A minibinder against a Bacillota response regulator

A phenylalanine near the start of a target helix was the most conspicuous residue of this site, with binder side chains gathered around its ring. The target was a response regulator from a Bacillota bacterium, possibly a single domain of it. Every structure and binding outcome here was computed, not measured.

Target sequence: MIRVLIADDYLPFRQVLKDFLETANPRLQVVVQASNGRDALNLLEKNPVDVALIDIRMPIMDGMELCRLIRKGWGQHIGIITYTGLNSPRLTAQALQTGADLHFVKPFELFALQSAVIKLGDSSKVAAVSVG

Starting binder, 79 residues: MSEEEEEFYEELKKLDKELVEAFKNGDFEEYIELLAELGKRIKSTKKKFLSRLLLYYIFELFSFLEEEGGFHDEKRDKD

Here is the predicted structure of the unmutated complex.
Amino acid sequence: MIRVLIADDYLPFRQVLKDFLETANPRLQVVVQASNGRDALNLLEKNPVDVALIDIRMPIMDGMELCRLIRKGWGQHIGIITYTGLNSPRLTAQALQTGADLHFVKPFELFALQSAVIKLGDSSKVAAVSVG
Amino acid sequence: MSEEEEEFYEELKKLDKELVEAFKNGDFEEYIELLAELGKRIKSTKKKFLSRLLLYYIFELFSFLEEEGGFHDEKRDKD
């Protein structure tokens, strides 16, 4: 079971992503949802997560800062996928430099996202085992 | 998982790719035709899942139209 967080302030899109991921592959479970980076960080401290899906553009704490803090607190134990609705090579470069493993620009292939979540989730579980 | 279910997901994966490519190429006539094709599948199986998938692609089109400034320039929200 790969445990997923979705951090995105737009509820209808979060629900579509959750439904797609959980229906398309039974290995995937969205265990945490947050509408901003602050809430996402608080929930991560309380709930084990293998992969984080992070919208760059969020209120209160944006996705770039969330990425930075996840890397600071969890290292590579959590796989990070960021995405944005703005087609900006600058935002893509910033997301990867901030610590995202992958970055998607909307519209993206939902099945490509699924494959990335599985790949990173498998890698994150290996890293997490080394701590214990 | 049945062979029928595997074929269903393979067909959706192909549509997913085609929708993204049509959008990126600006071929919105093809995009709409692909949405109609996805819509036909809603009647046959996994209606709830497919309806939400259709909403994803519709939201992407709507977001694109807003970001291109057409709605914003005409002040749709204010006029």

That phenylalanine was target F111, surrounded by Y9, L12, K13 and D16 of the binder's first helix. The binder's third helix lay across target F13, V16, F20 and L110, with its Y56 hydrogen-bonded to the backbone of target F108. All substitutions below were in the binder.

Once F49Y, F59M and D79Q were introduced, the binder was predicted to bind far more tightly. Y49 kept the contacts with target F20 and T23 and added A24 and F111. Where F59 had met only target P12, the flexible methionine also reached Y10, F13 and V16. Position 79, in the tail, made no lasting contact either way. Broader nonpolar coverage probably helped, though no substitution could be credited alone. This became the best design so far.

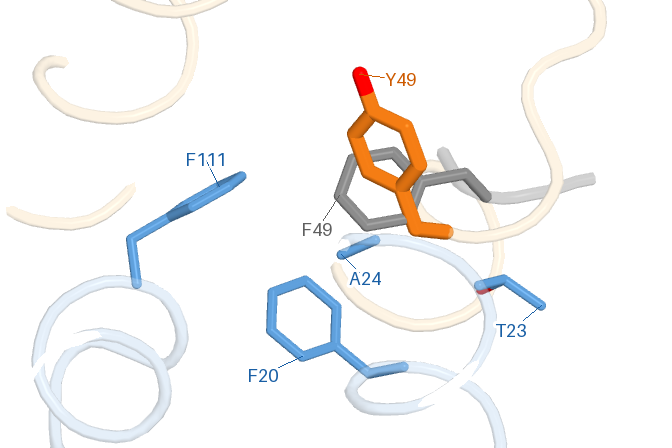
F49Y beside target F20, T23, A24 and F111, with the old binder overlaid on the new pose, the old side chain gray, the new one orange and target residues blue. In every panel, a dashed line is a polar contact in that particular model; the discussion ignores those that don't recur across predictions.

Applied to the best design so far, Y9R, L55F and E60Y were predicted to disfavor binding strongly. Y9 had touched target F111 and hydrogen-bonded to Q114, L55 had met V16, and E60 had rested against K106 and P107. The variant could not be placed reliably, so the cause stayed unclear, and it was dropped.

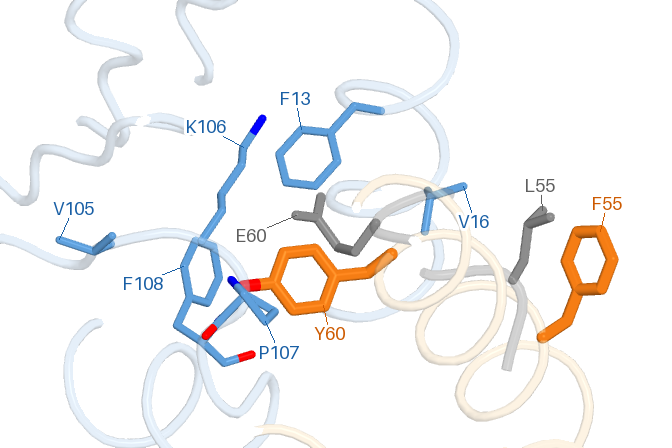
E60Y and L55F overlaid on the earlier pose, near target V16, K106 and P107.

Y9R with Y56W greatly weakened predicted binding. R9 only grazed target F111 and Q114, without the tyrosine's hydrogen bond. W56 kept its bond to the target F108 backbone, trading P107 for V16 and L17. Losing the ring at 9 was a plausible cause, as was the bulkier ring at 56. Neither was kept.

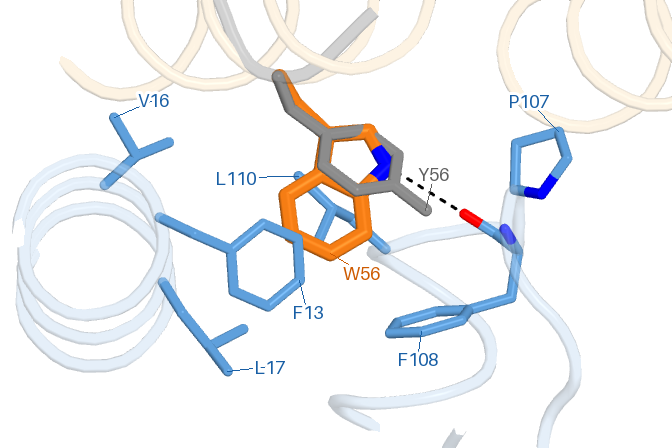
Y56W among target F13, V16, L17, F108 and L110.

With K17R, Y56F and E60I in place, the binder became far weaker in the prediction and was set aside. R17 still met target E109, and I60 still met K106 and P107. F56 stayed among the target's nonpolar residues but had no hydroxyl to offer the F108 backbone, which made it the likeliest culprit.

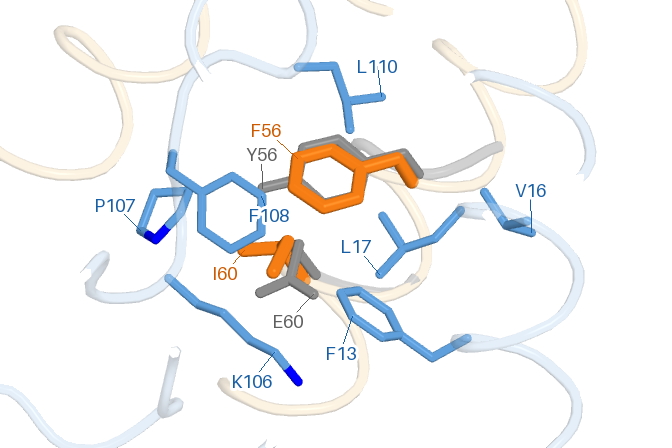
Y56F and E60I near target F13, K106, P107, F108 and L110.

R52A and E67Q together favored binding in the model, and were carried forward. R52 had formed a salt bridge with target D19; alanine gave that up but still touched D19 and F20. Position 67 had no regular partner before or after. An exposed salt bridge may repay little of the cost of ordering an arginine, but the contacts did not explain the gain.

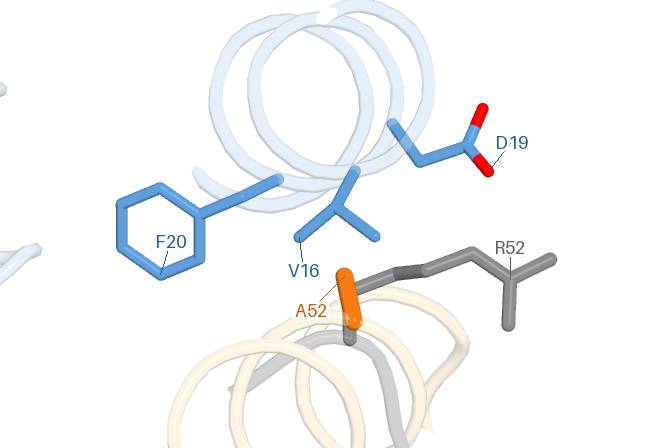
R52A beside target V16, D19 and F20.

The combination of L53M, L55F and Y57K weakened predicted binding and was discarded. M53 extended from target L110 to F20 and F111, F55 stayed on V16, and position 57 remained marginal. However, binder Y56 lost its bond to the target F108 backbone, while M59 slipped off target Y10 and E60 off K106. The new side chains may have unseated the third helix.

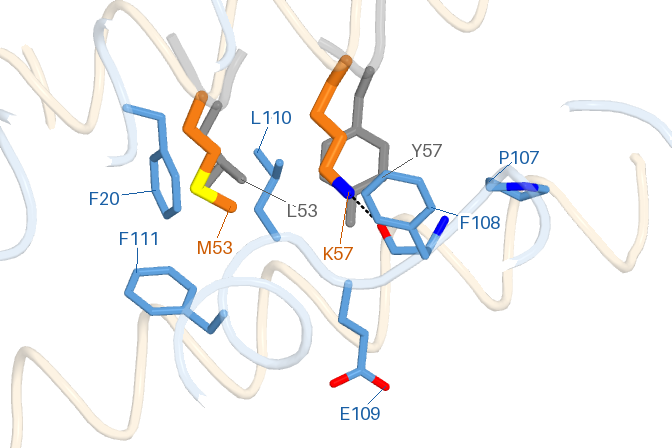
L53M and Y57K near target F20, F108, L110 and F111.

Once K17N and L53I were introduced, the modelled binder was neither tighter nor weaker. N17 added a hydrogen bond to its contact with target E109. I53 reached target F20 and F111 as well as L110, but binder Y49 let go of F20. The packing seemed merely redistributed, and the best design so far stood.

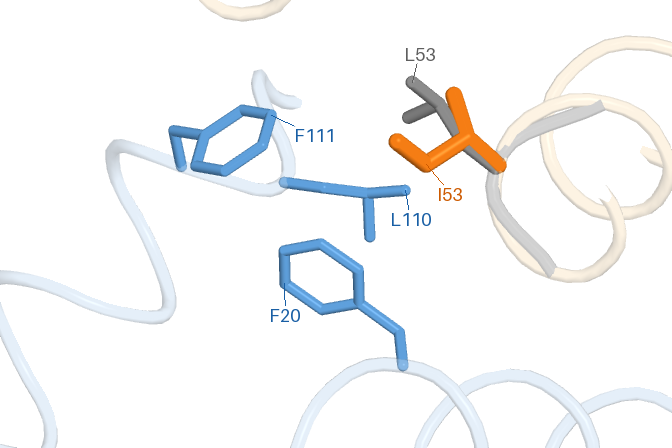
L53I against target F20, L110 and F111.

Applied to that design, Y49F and Y57W sharply disfavored predicted binding and were not retained. F49 kept all the tyrosine's partners, including a backbone hydrogen bond to target T23. W57 settled against target P107, which Y57 had only brushed. The contacts offered no explanation for so large a loss.

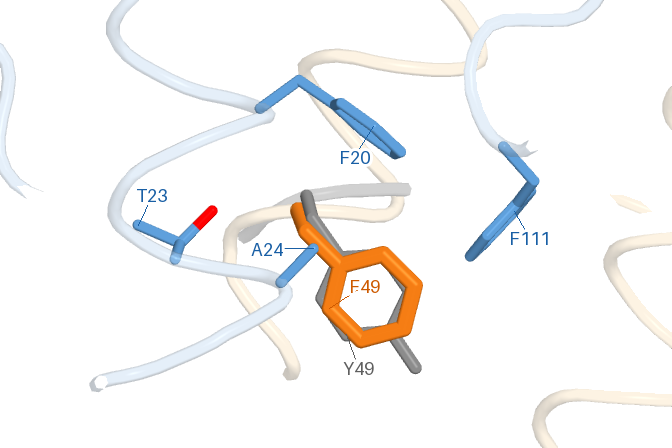
Y49F beside target F20, T23, A24 and F111.

K13S, Y56S and Y57L were expected to weaken binding severely, and were also dropped. No dependable complex emerged. K13 had lain against target F111, and Y56 against F13, P107, F108 and L110. Serine is probably too short either to fill the tyrosine's space or to reach its backbone partner.

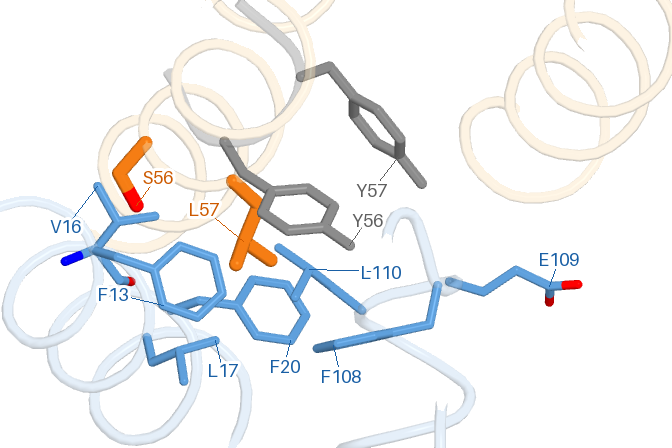
Y56S and Y57L overlaid on the earlier pose, near target F13, F108 and L110.

With L12V, F23I and Y49I introduced, the binder was computed to be far weaker, and none was kept. V12 still touched target F111, and I23 still touched P107. I49, however, lost both packing and the backbone bond with target T23, which binder K48 also left. All three new residues are beta-branched, which may have made the helices less stable.

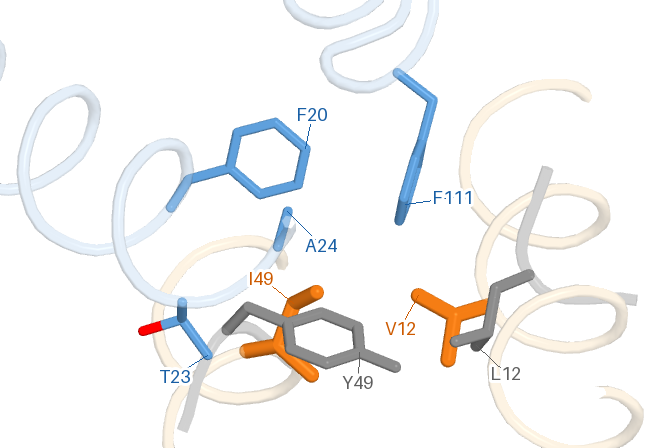
Y49I and L12V near target F20, T23, A24 and F111.

On its own, K24R was essentially binding-neutral in the prediction and was not adopted. The lysine had no consistent partner, whereas arginine hydrogen-bonded to the backbone of target P107. At the rim, such a bond may be little better than one to water.

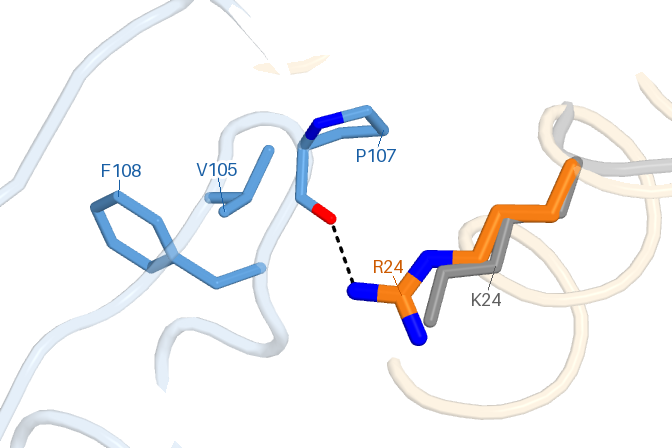
K24R near target V105, P107 and F108.

Y49L, Y56N and M59H greatly weakened modelled binding and were rejected. L49 lost target T23 and F111, N56 kept only L110, and H59 just skimmed Y10 where methionine had covered Y10, P12 and F13. Smaller or more polar side chains apparently left this greasy surface poorly covered.

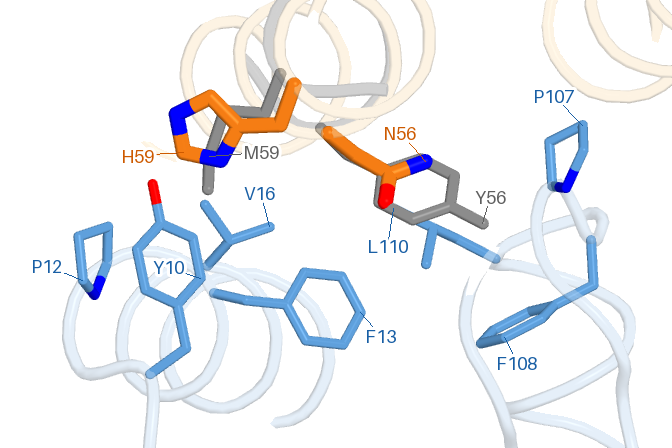
Y56N and M59H near target Y10, P12, F13, F108 and L110.

Once Y9N and D16I were introduced, the binder became a much weaker one by prediction, and was abandoned. It had no trustworthy placement on the target. D16, despite the like charge of target E109 nearby, had hydrogen-bonded to the backbone of L110 and F111. Aspartate suits the free amides at the start of a helix, which isoleucine cannot satisfy, though losing the Y9 ring may also have mattered.

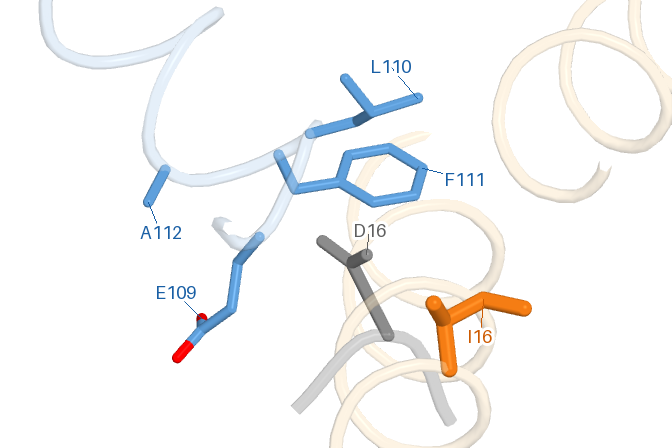
D16I overlaid on the earlier pose, beside target E109, L110 and F111.

Applied alone, L53A strongly disfavored predicted binding, so leucine stayed. L53 had rested on target L110, and the alanine variant found no convincing binding mode. Since isoleucine had been tolerated alongside K17N, the position seemed to need nonpolar bulk, probably to avoid a cavity.

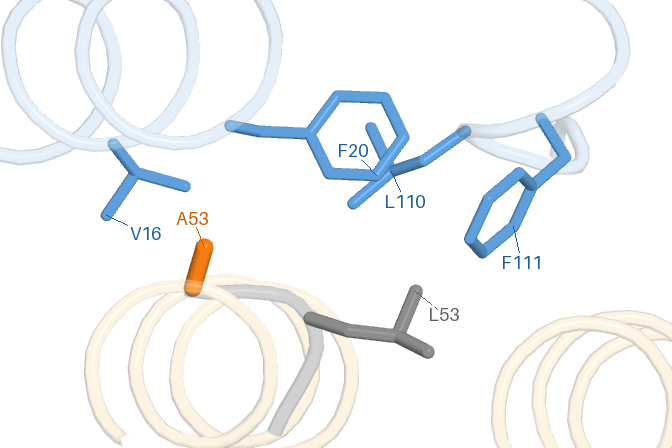
L53A near target V16, F20, L110 and F111.

L12A improved predicted binding and gave the new best design so far. Both leucine and alanine touched target F111, so the contacts did not account for the gain. A small, helix-favoring residue may let the first helix sit more comfortably against the ring.

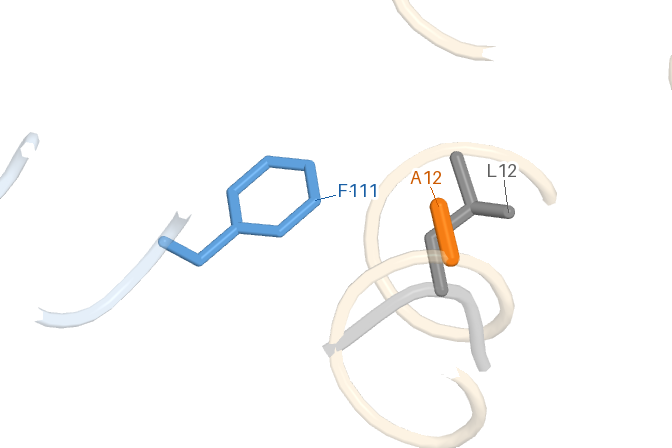
L12A beside target F111.

After Y9D and L55M were introduced, the binder was predicted to be weaker, and both were left behind. M55 held the leucine's contact with target V16. D9 lost the tyrosine's packing on target A24 and F111 and its bond to Q114, which pointed to the short, charged side chain as the cause.

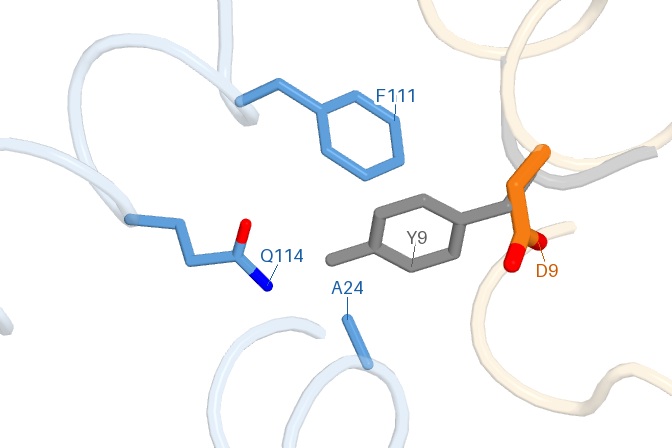
Y9D near target A24, F111 and Q114.

Applied to the best design so far, K13M, F62I and Q79N were about binding-neutral in the model and were not kept. M13 lay on target F111 as lysine had, suggesting that the aliphatic chain mattered more than the charge. Positions 62 and 79 had little or no target contact throughout.

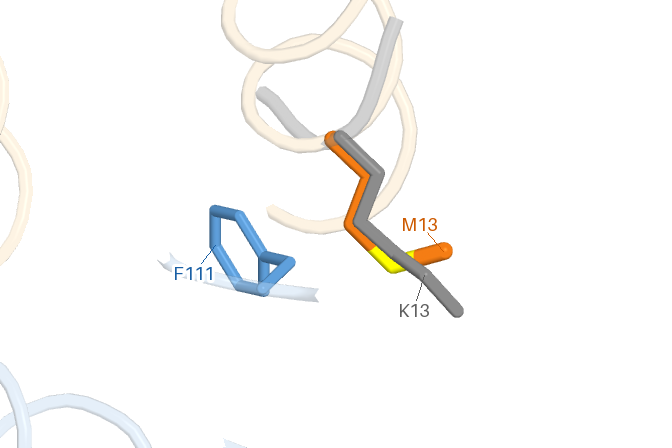
K13M against target F111.

The best design overall carried L12A, F49Y, R52A, F59M, E67Q and D79Q. It was predicted to bind far better than the start, with a confidently modelled interface.

Final binder: MSEEEEEFYEEAKKLDKELVEAFKNGDFEEYIELLAELGKRIKSTKKKYLSALLLYYIMELFSFLEQEGGFHDEKRDKQ

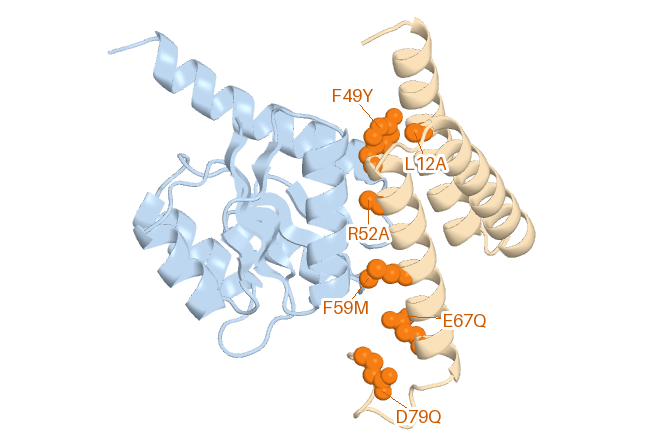
The final complex, with the target pale blue, the binder pale orange and side chains that differ from the start as orange spheres.

The predictions favored a binder that surrounds target F111 with tyrosines at 9 and 49, alanine at 12 and a long aliphatic chain at 13. Along the third helix, they favored a bulky aliphatic residue at 53 on target L110 and methionine at 59 over Y10, P12 and F13, while alanine sufficed at 52. The polar anchors were binder D16 on the target L110 and F111 backbone and Y56 on the F108 backbone, so aspartate and tyrosine look worth keeping there.

The clearest thing to avoid was cutting L53 down to alanine. Every design that replaced Y9, D16, Y49 or Y56 also fared worse in the predictions, although each carried other substitutions too. Extra hydrogen bonds at the rim, from 17 or 24, brought no evident benefit.